User: The target is aspartate kinase from Eubacteriales, possibly a single domain of it.

Target sequence: MNGVSKLSVSDDIALVTFNKIGADLKFISAVFTDFANEGINIDMISQTAPTGDFVSVSFTVASEDLIKVLALTNKYKKQYPDIKPLVSSNNSKVQLFGEEMRNMEGVAAKAISTVASADAHVLMITTSEVDISLLVTDYNLEQTVELLETEFGVKAER

Starting binder: NNEGEVLIYIFFDGKDLPEREKVKDADGEAEEVLDRLLADSTVTAVFMAYYEGDENTTELVFDRN

Modelled complex:
Amino acid sequence: MNGVSKLSVSDDIALVTFNKIGADLKFISAVFTDFANEGINIDMISQTAPTGDFVSVSFTVASEDLIKVLALTNKYKKQYPDIKPLVSSNNSKVQLFGEEMRNMEGVAAKAISTVASADAHVLMITTSEVDISLLVTDYNLEQTVELLETEFGVKAER
Amino acid sequence: NNEGEVLIYIFFDGKDLPEREKVKDADGEAEEVLDRLLADSTVTAVFMAYYEGDENTTELVFDRN
């Protein structure tokens, strides 16, 4: 248990990153609005702290939606000619969930230590009071999942 | 999956969605396809998806802007 009651694995996840976009978020808000209009589900969103007037924004989509993401990105090339998406596909989201996690210390540290011992290649980590989500490549994925199952005493759900 | 192949997304003038083409990652085939696409004036952008180490990378390799 150890603060984790559920381990979930979602396959075929693409990570999209836009570097050096304006900190005023005009570009990313327009893009995300277009995603919503196209029915594209966005998960795992991260933004860096501003450096000068710029931020980097990363987010995940199902790999099946990547064509639409590229099309919408291509639409904005004229207005933002220096913006090129960095895209990584064929990744998996590994999610640890537990209501008791909010009342415990060190669950994220234990999860990250376990993932590191599996030599996983981690692209993104997000957390909440009850959730720890890691985006990983397929390198050592099954070993990573097995070590997390053992560490937290849960079985992965797919 | 694109194992052993490069996946190419081809955007055409006047079309919202790209076409997809799989090309063998061998014998210069991907380069030959790209050269043909760059010479086609109706092609406005090309993205290529390939493995770089253990990461499947998609990048913009051509645009007309």

All structures and binding effects discussed here are computed, not measured. What does the binder edit T57L do?

Reply: T57 lies in the fourth strand, and its contacts are unknown because the starting binder cannot be placed reliably on the target. Predicted affinity rises sharply, and this mutant becomes the parent sequence. L57 rests against target L86 and S88, so the larger nonpolar side chain probably anchors the strand.

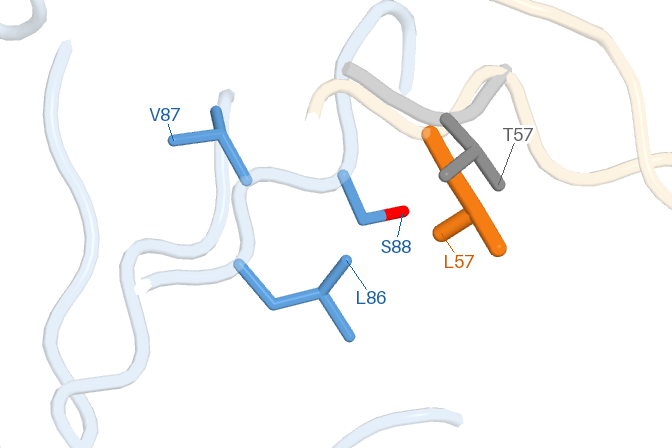
T57L beside target L86, V87 and S88, with the old side chain gray, the new one orange and target residues blue. These views use one predicted model apiece and draw its polar contacts as dashes; a bond that most other predictions lack is treated as absent in the text.

User: What about T58S, next door?

Reply: Binder T58 touches target L70 and shares a backbone hydrogen bond with target V87. The edit is predicted to be strongly deleterious. Serine keeps the bond but loses L70, and binder N56 stops resting on target S89. Threonine's methyl group seems to supply useful packing.

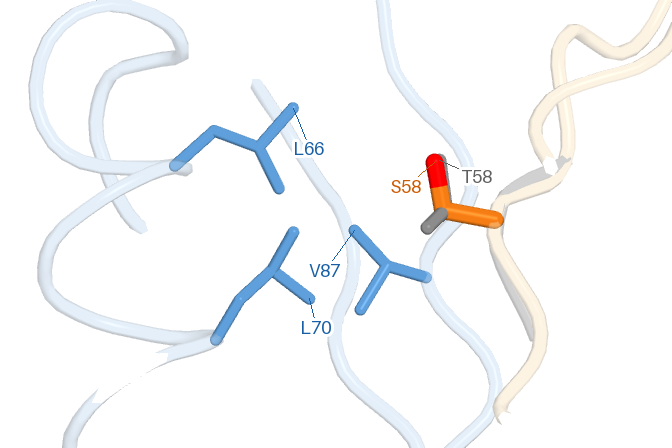
T58S with target L66, L70 and V87.

User: And N56L?

Reply: N56, also in the binder's fourth strand, lies against target S89, and their backbones hydrogen-bond. This mutant is far inferior by the score. No reliable binding arrangement emerges, perhaps because leucine suits this polar spot poorly.

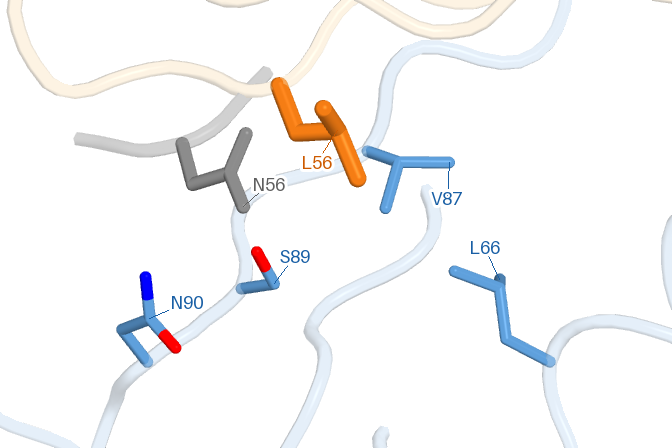
N56L with target L66, V87, S89 and N90.

User: How does L60A fare?

Reply: Further along that strand, binder L60 leans on target K77. Predicted affinity falls steeply, and the binder's placement becomes uncertain. Alanine is probably too short to reach the nonpolar stem of the lysine.

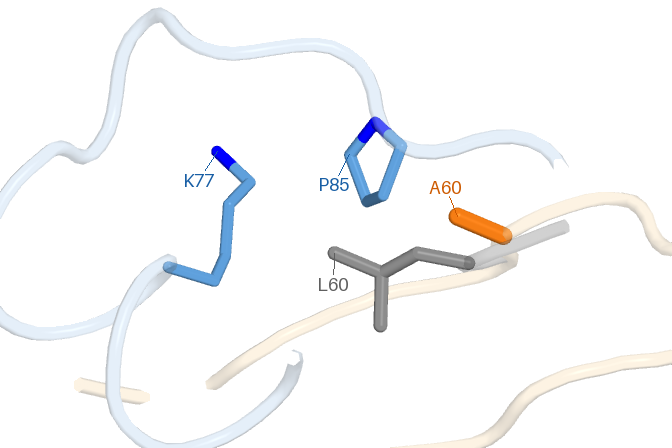
L60A overlaid on the parent's pose, near target K77 and P85.

User: What happens with N56T?

Reply: This again replaces the asparagine that touches and hydrogen-bonds to target S89. The edit is predicted to be neutral, and the parent sequence keeps N56. Threonine preserves the backbone bond without the packing. Taken with the leucine mutant, this suggests that a compact polar residue allowing backbone pairing is enough.

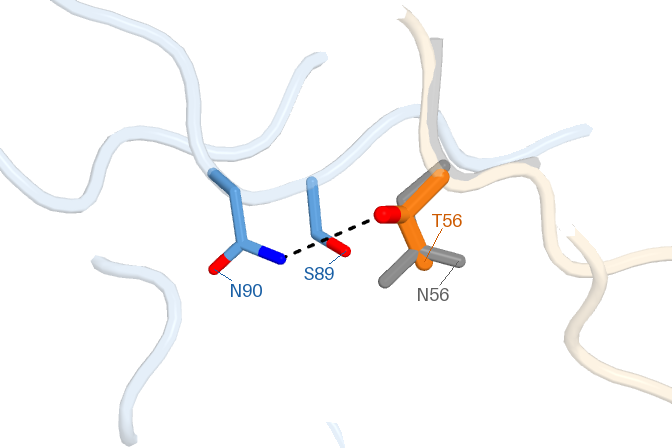
N56T with target S89 and N90.

User: What does F47V do?

Reply: F47, in the binder's third strand, contacts L70 and T73 on a target helix. Valine is predicted to be highly deleterious, leaving no well-defined complex. Its short side chain probably cannot span the gap that the ring fills.

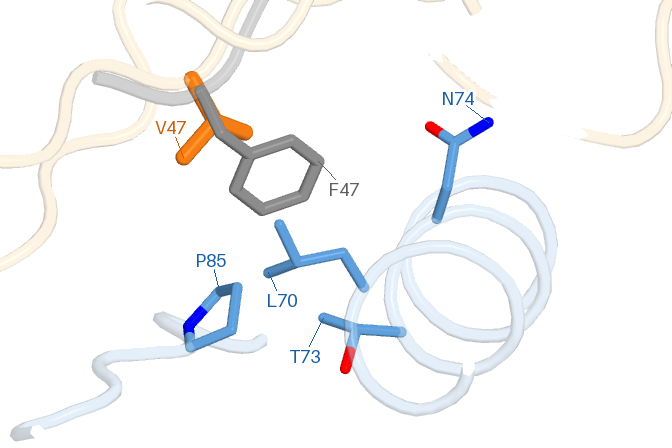
F47V overlaid on the parent's pose, near target L70, T73, N74 and P85.

User: And L38K?

Reply: L38 sits in the binder's helix and has no consistent contact with the target. Predicted affinity rises, so L38K joins T57L in the parent sequence. Lysine makes no lasting contact either, although binder E55 now settles against target H121. Any effect is presumably indirect, and the contacts do not establish its cause.

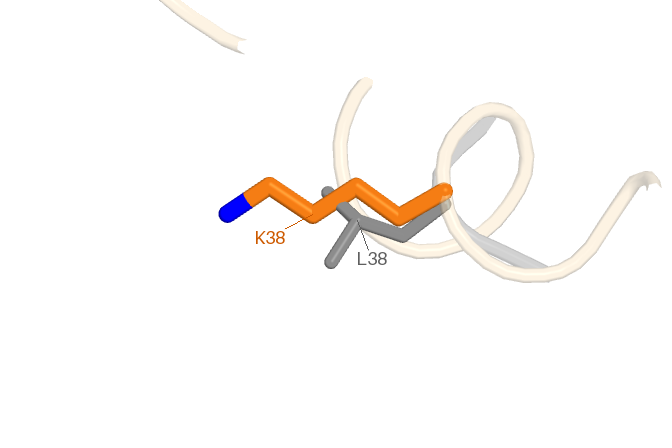
L38K, with no target residue close enough to draw.

User: How about F47L?

Reply: In the current parent sequence, F47 rests on target L70. The mutant is much inferior by the score and has no dependable placement. Leucine is nonpolar too, so hydrophobicity alone seems insufficient here.

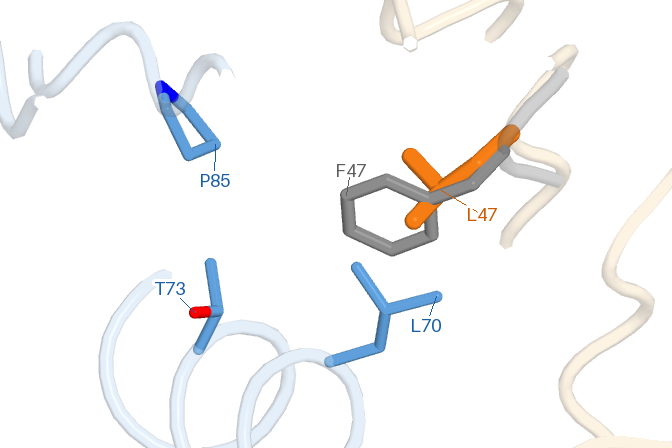
F47L overlaid on the parent's pose, near target L70, T73 and P85.

User: What comes of T58F?

Reply: Binder T58 meets target L70 and pairs with the backbone of target V87. Predicted affinity falls substantially. Phenylalanine keeps that pairing and reaches target L66, L70, V87 and S89, while binder F47, Y51 and N56 gain contacts. However, binder F11 loses target N74, and binder E55 loses target S88 and H121. The ring may shift the interface unfavorably. Since serine also fares poorly, threonine's size and shape appear to fit best.

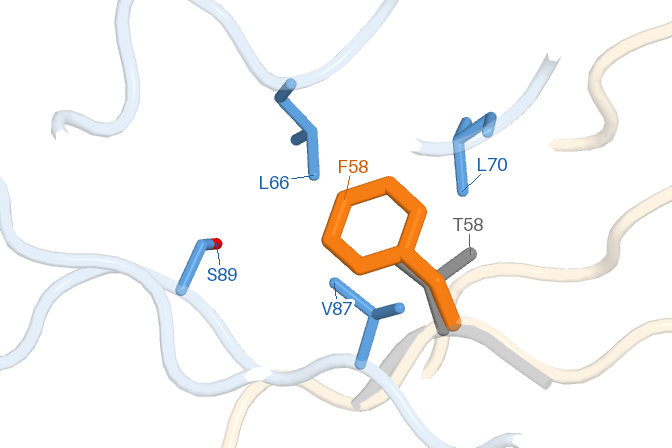
T58F with target L66, L70, V87 and S89.

User: And R20E?

Reply: R20, in the binder's second strand, only grazes target I67. Reversing its charge is predicted to be severely deleterious, and the binder has no settled position. A carboxylate may be unwelcome beside this nonpolar residue, though so faint a contact explains little.

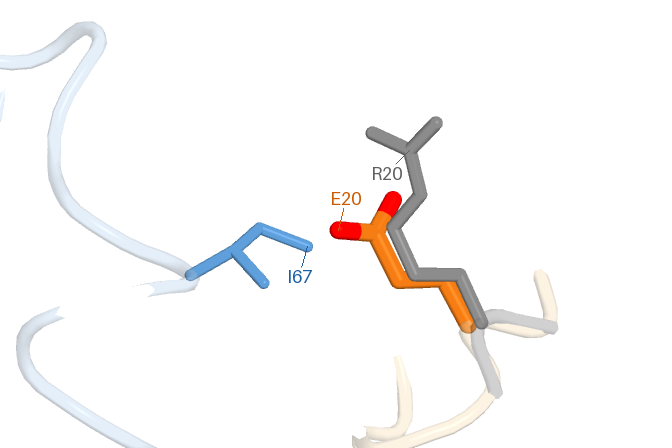
R20E overlaid on the parent's pose, near target I67.

User: What about F47M?

Reply: This removes the binder ring that lies on target L70. Predicted affinity falls sharply, with no trustworthy model of the complex. Flexible methionine fails to substitute, as do valine and leucine, which points to a need for a broad aromatic surface.

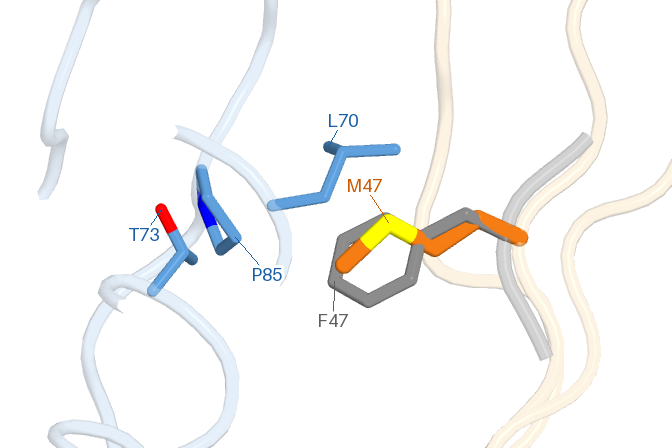
F47M overlaid on the parent's pose, near target L70, T73 and P85.

User: How does A45S compare?

Reply: A45, in the binder's third strand, just brushes target N74. The mutant is inferior by the score. Serine hydrogen-bonds to that asparagine, but binder E55 loses its packing against target H121. The new bond may not repay the cost of taking a hydroxyl out of water.

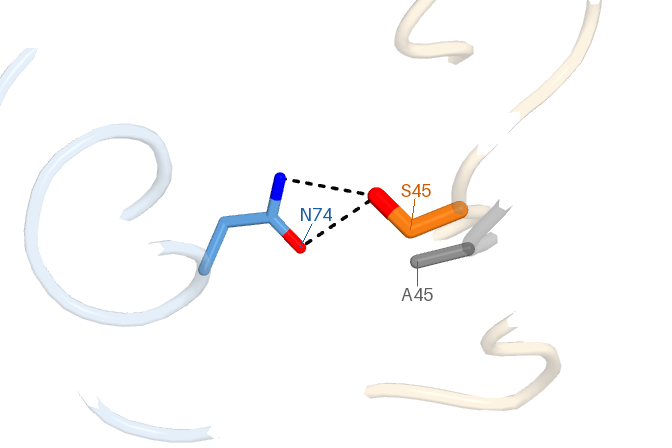
A45S with target N74.

User: What does P18W do?

Reply: P18 occupies a binder loop and sits against target I67. Tryptophan is predicted to be strongly deleterious. It still touches I67, and binder Y51 gains a hydrogen bond to target N90, but binder F11 and E55 lose their packing on target N74 and H121, respectively. Added bulk or the loss of proline's rigidity may disturb the fit.

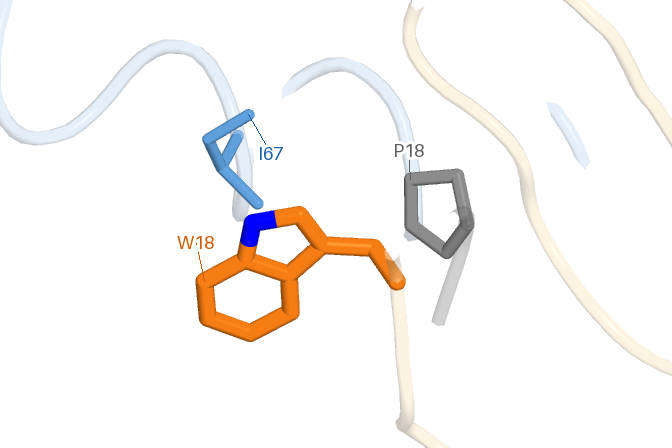
P18W with target I67.

User: And R20I?

Reply: Binder R20 has only its glancing contact with target I67. This edit is predicted to be beneficial and enters the parent sequence. Isoleucine touches I67 just as lightly. Elsewhere, binder Y51 gains a hydrogen bond to target N90, while binder Y9 loses target I67. A nonpolar side chain may suit this spot better than arginine or glutamate, and isoleucine's branching favors strands, but the contacts leave the reason open.

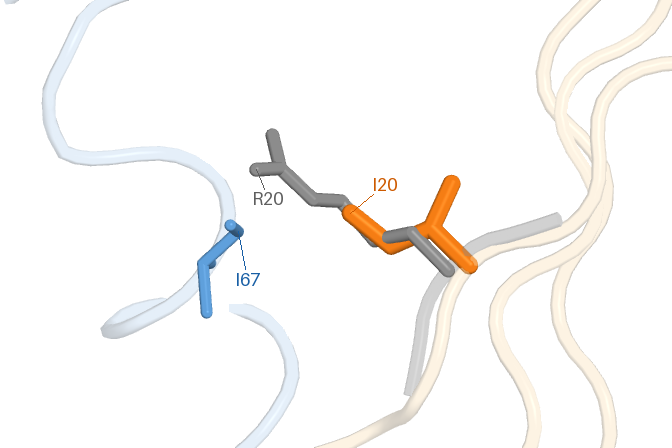
R20I with target I67.

User: How about D16W?

Reply: D16, in a binder loop, scarcely reaches target A71. Predicted affinity falls a long way, and the binder can no longer be positioned reliably. That slight contact does not account for the drop; the loop may need a small or charged residue.

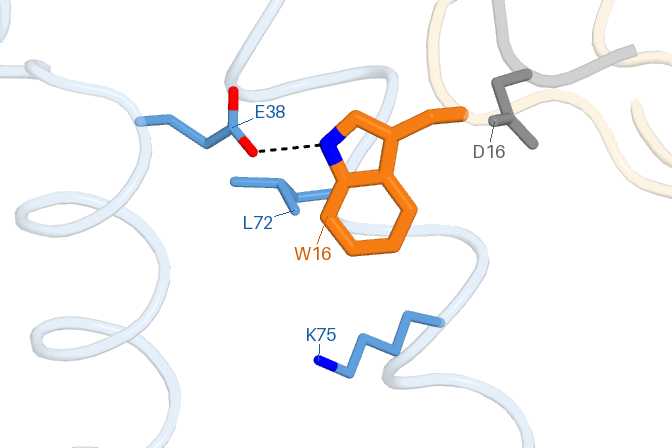
D16W with target E38, L72 and K75.

User: What happens with E55Y?

Reply: E55, in the binder's fourth strand, hydrogen-bonds to target S88 and lies against target H121. By the score, the mutant is inferior. Tyrosine covers target H121, L123 and T137, and binder N1 and N56 gain contacts, but the bond from position 55 to S88 disappears. Binder D54 also loses target T137, and binder L57 loses target L86. The ring appears to displace more useful interactions than it adds.

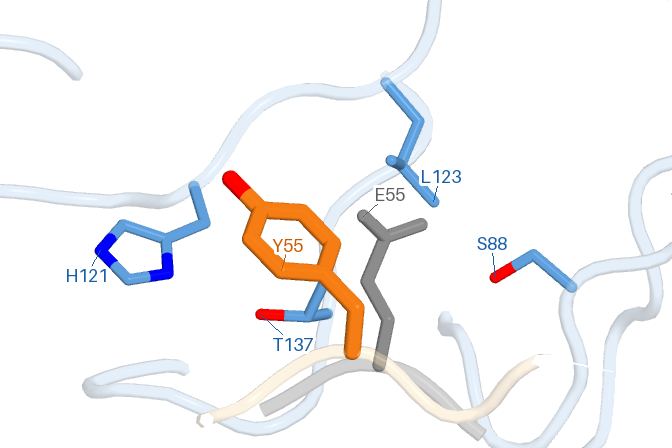
E55Y with target S88, H121, L123 and T137.

User: Which design is best overall?

Reply: The one carrying T57L, L38K and R20I. It is far superior to the start by the score, and its interface is predicted with confidence.

Final binder: NNEGEVLIYIFFDGKDLPEIEKVKDADGEAEEVLDRLKADSTVTAVFMAYYEGDENLTELVFDRN

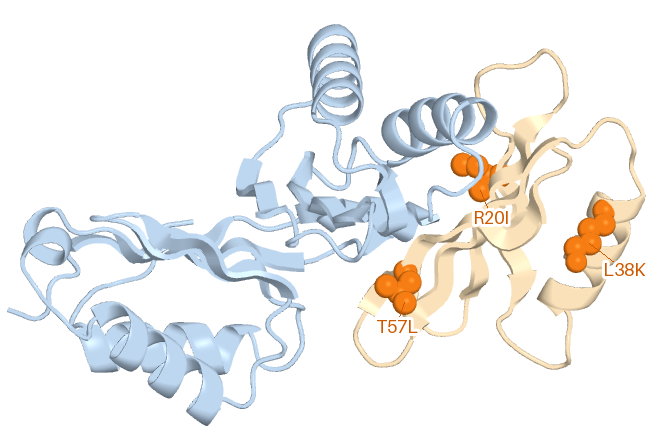
The final complex, with the target pale blue, the binder pale orange and the side chains changed by T57L, L38K and R20I as orange spheres.

User: What does this target want from a binder?

Reply: The predictions favor a strand that pairs its backbone with target V87 and S89 through binder positions 58 and 56. They prefer threonine at 58, a compact polar residue at 56, and leucine at 57 against target L86 and S88.

Alongside it, they favor nonpolar cover for the target helix running through I67, L70 and N74, supplied by binder P18 and the aromatic Y9, F11 and F47. Target K77 takes packing from binder L60 and a salt bridge from binder D63. Hydrogen bonds complete the modelled interface, from binder Y51 to target N90, binder D54 to target H121 and T137, and binder E55 to target S88. Outside this core, isoleucine is preferred at binder position 20 and lysine at 38.

In the binder, the predictions argue against losing the ring at 47, shrinking 58 or 60, and placing leucine at 56, glutamate at 20 or serine at 45. They also disfavor bulky aromatics at 16, 18, 55 and 58, even where these add contacts.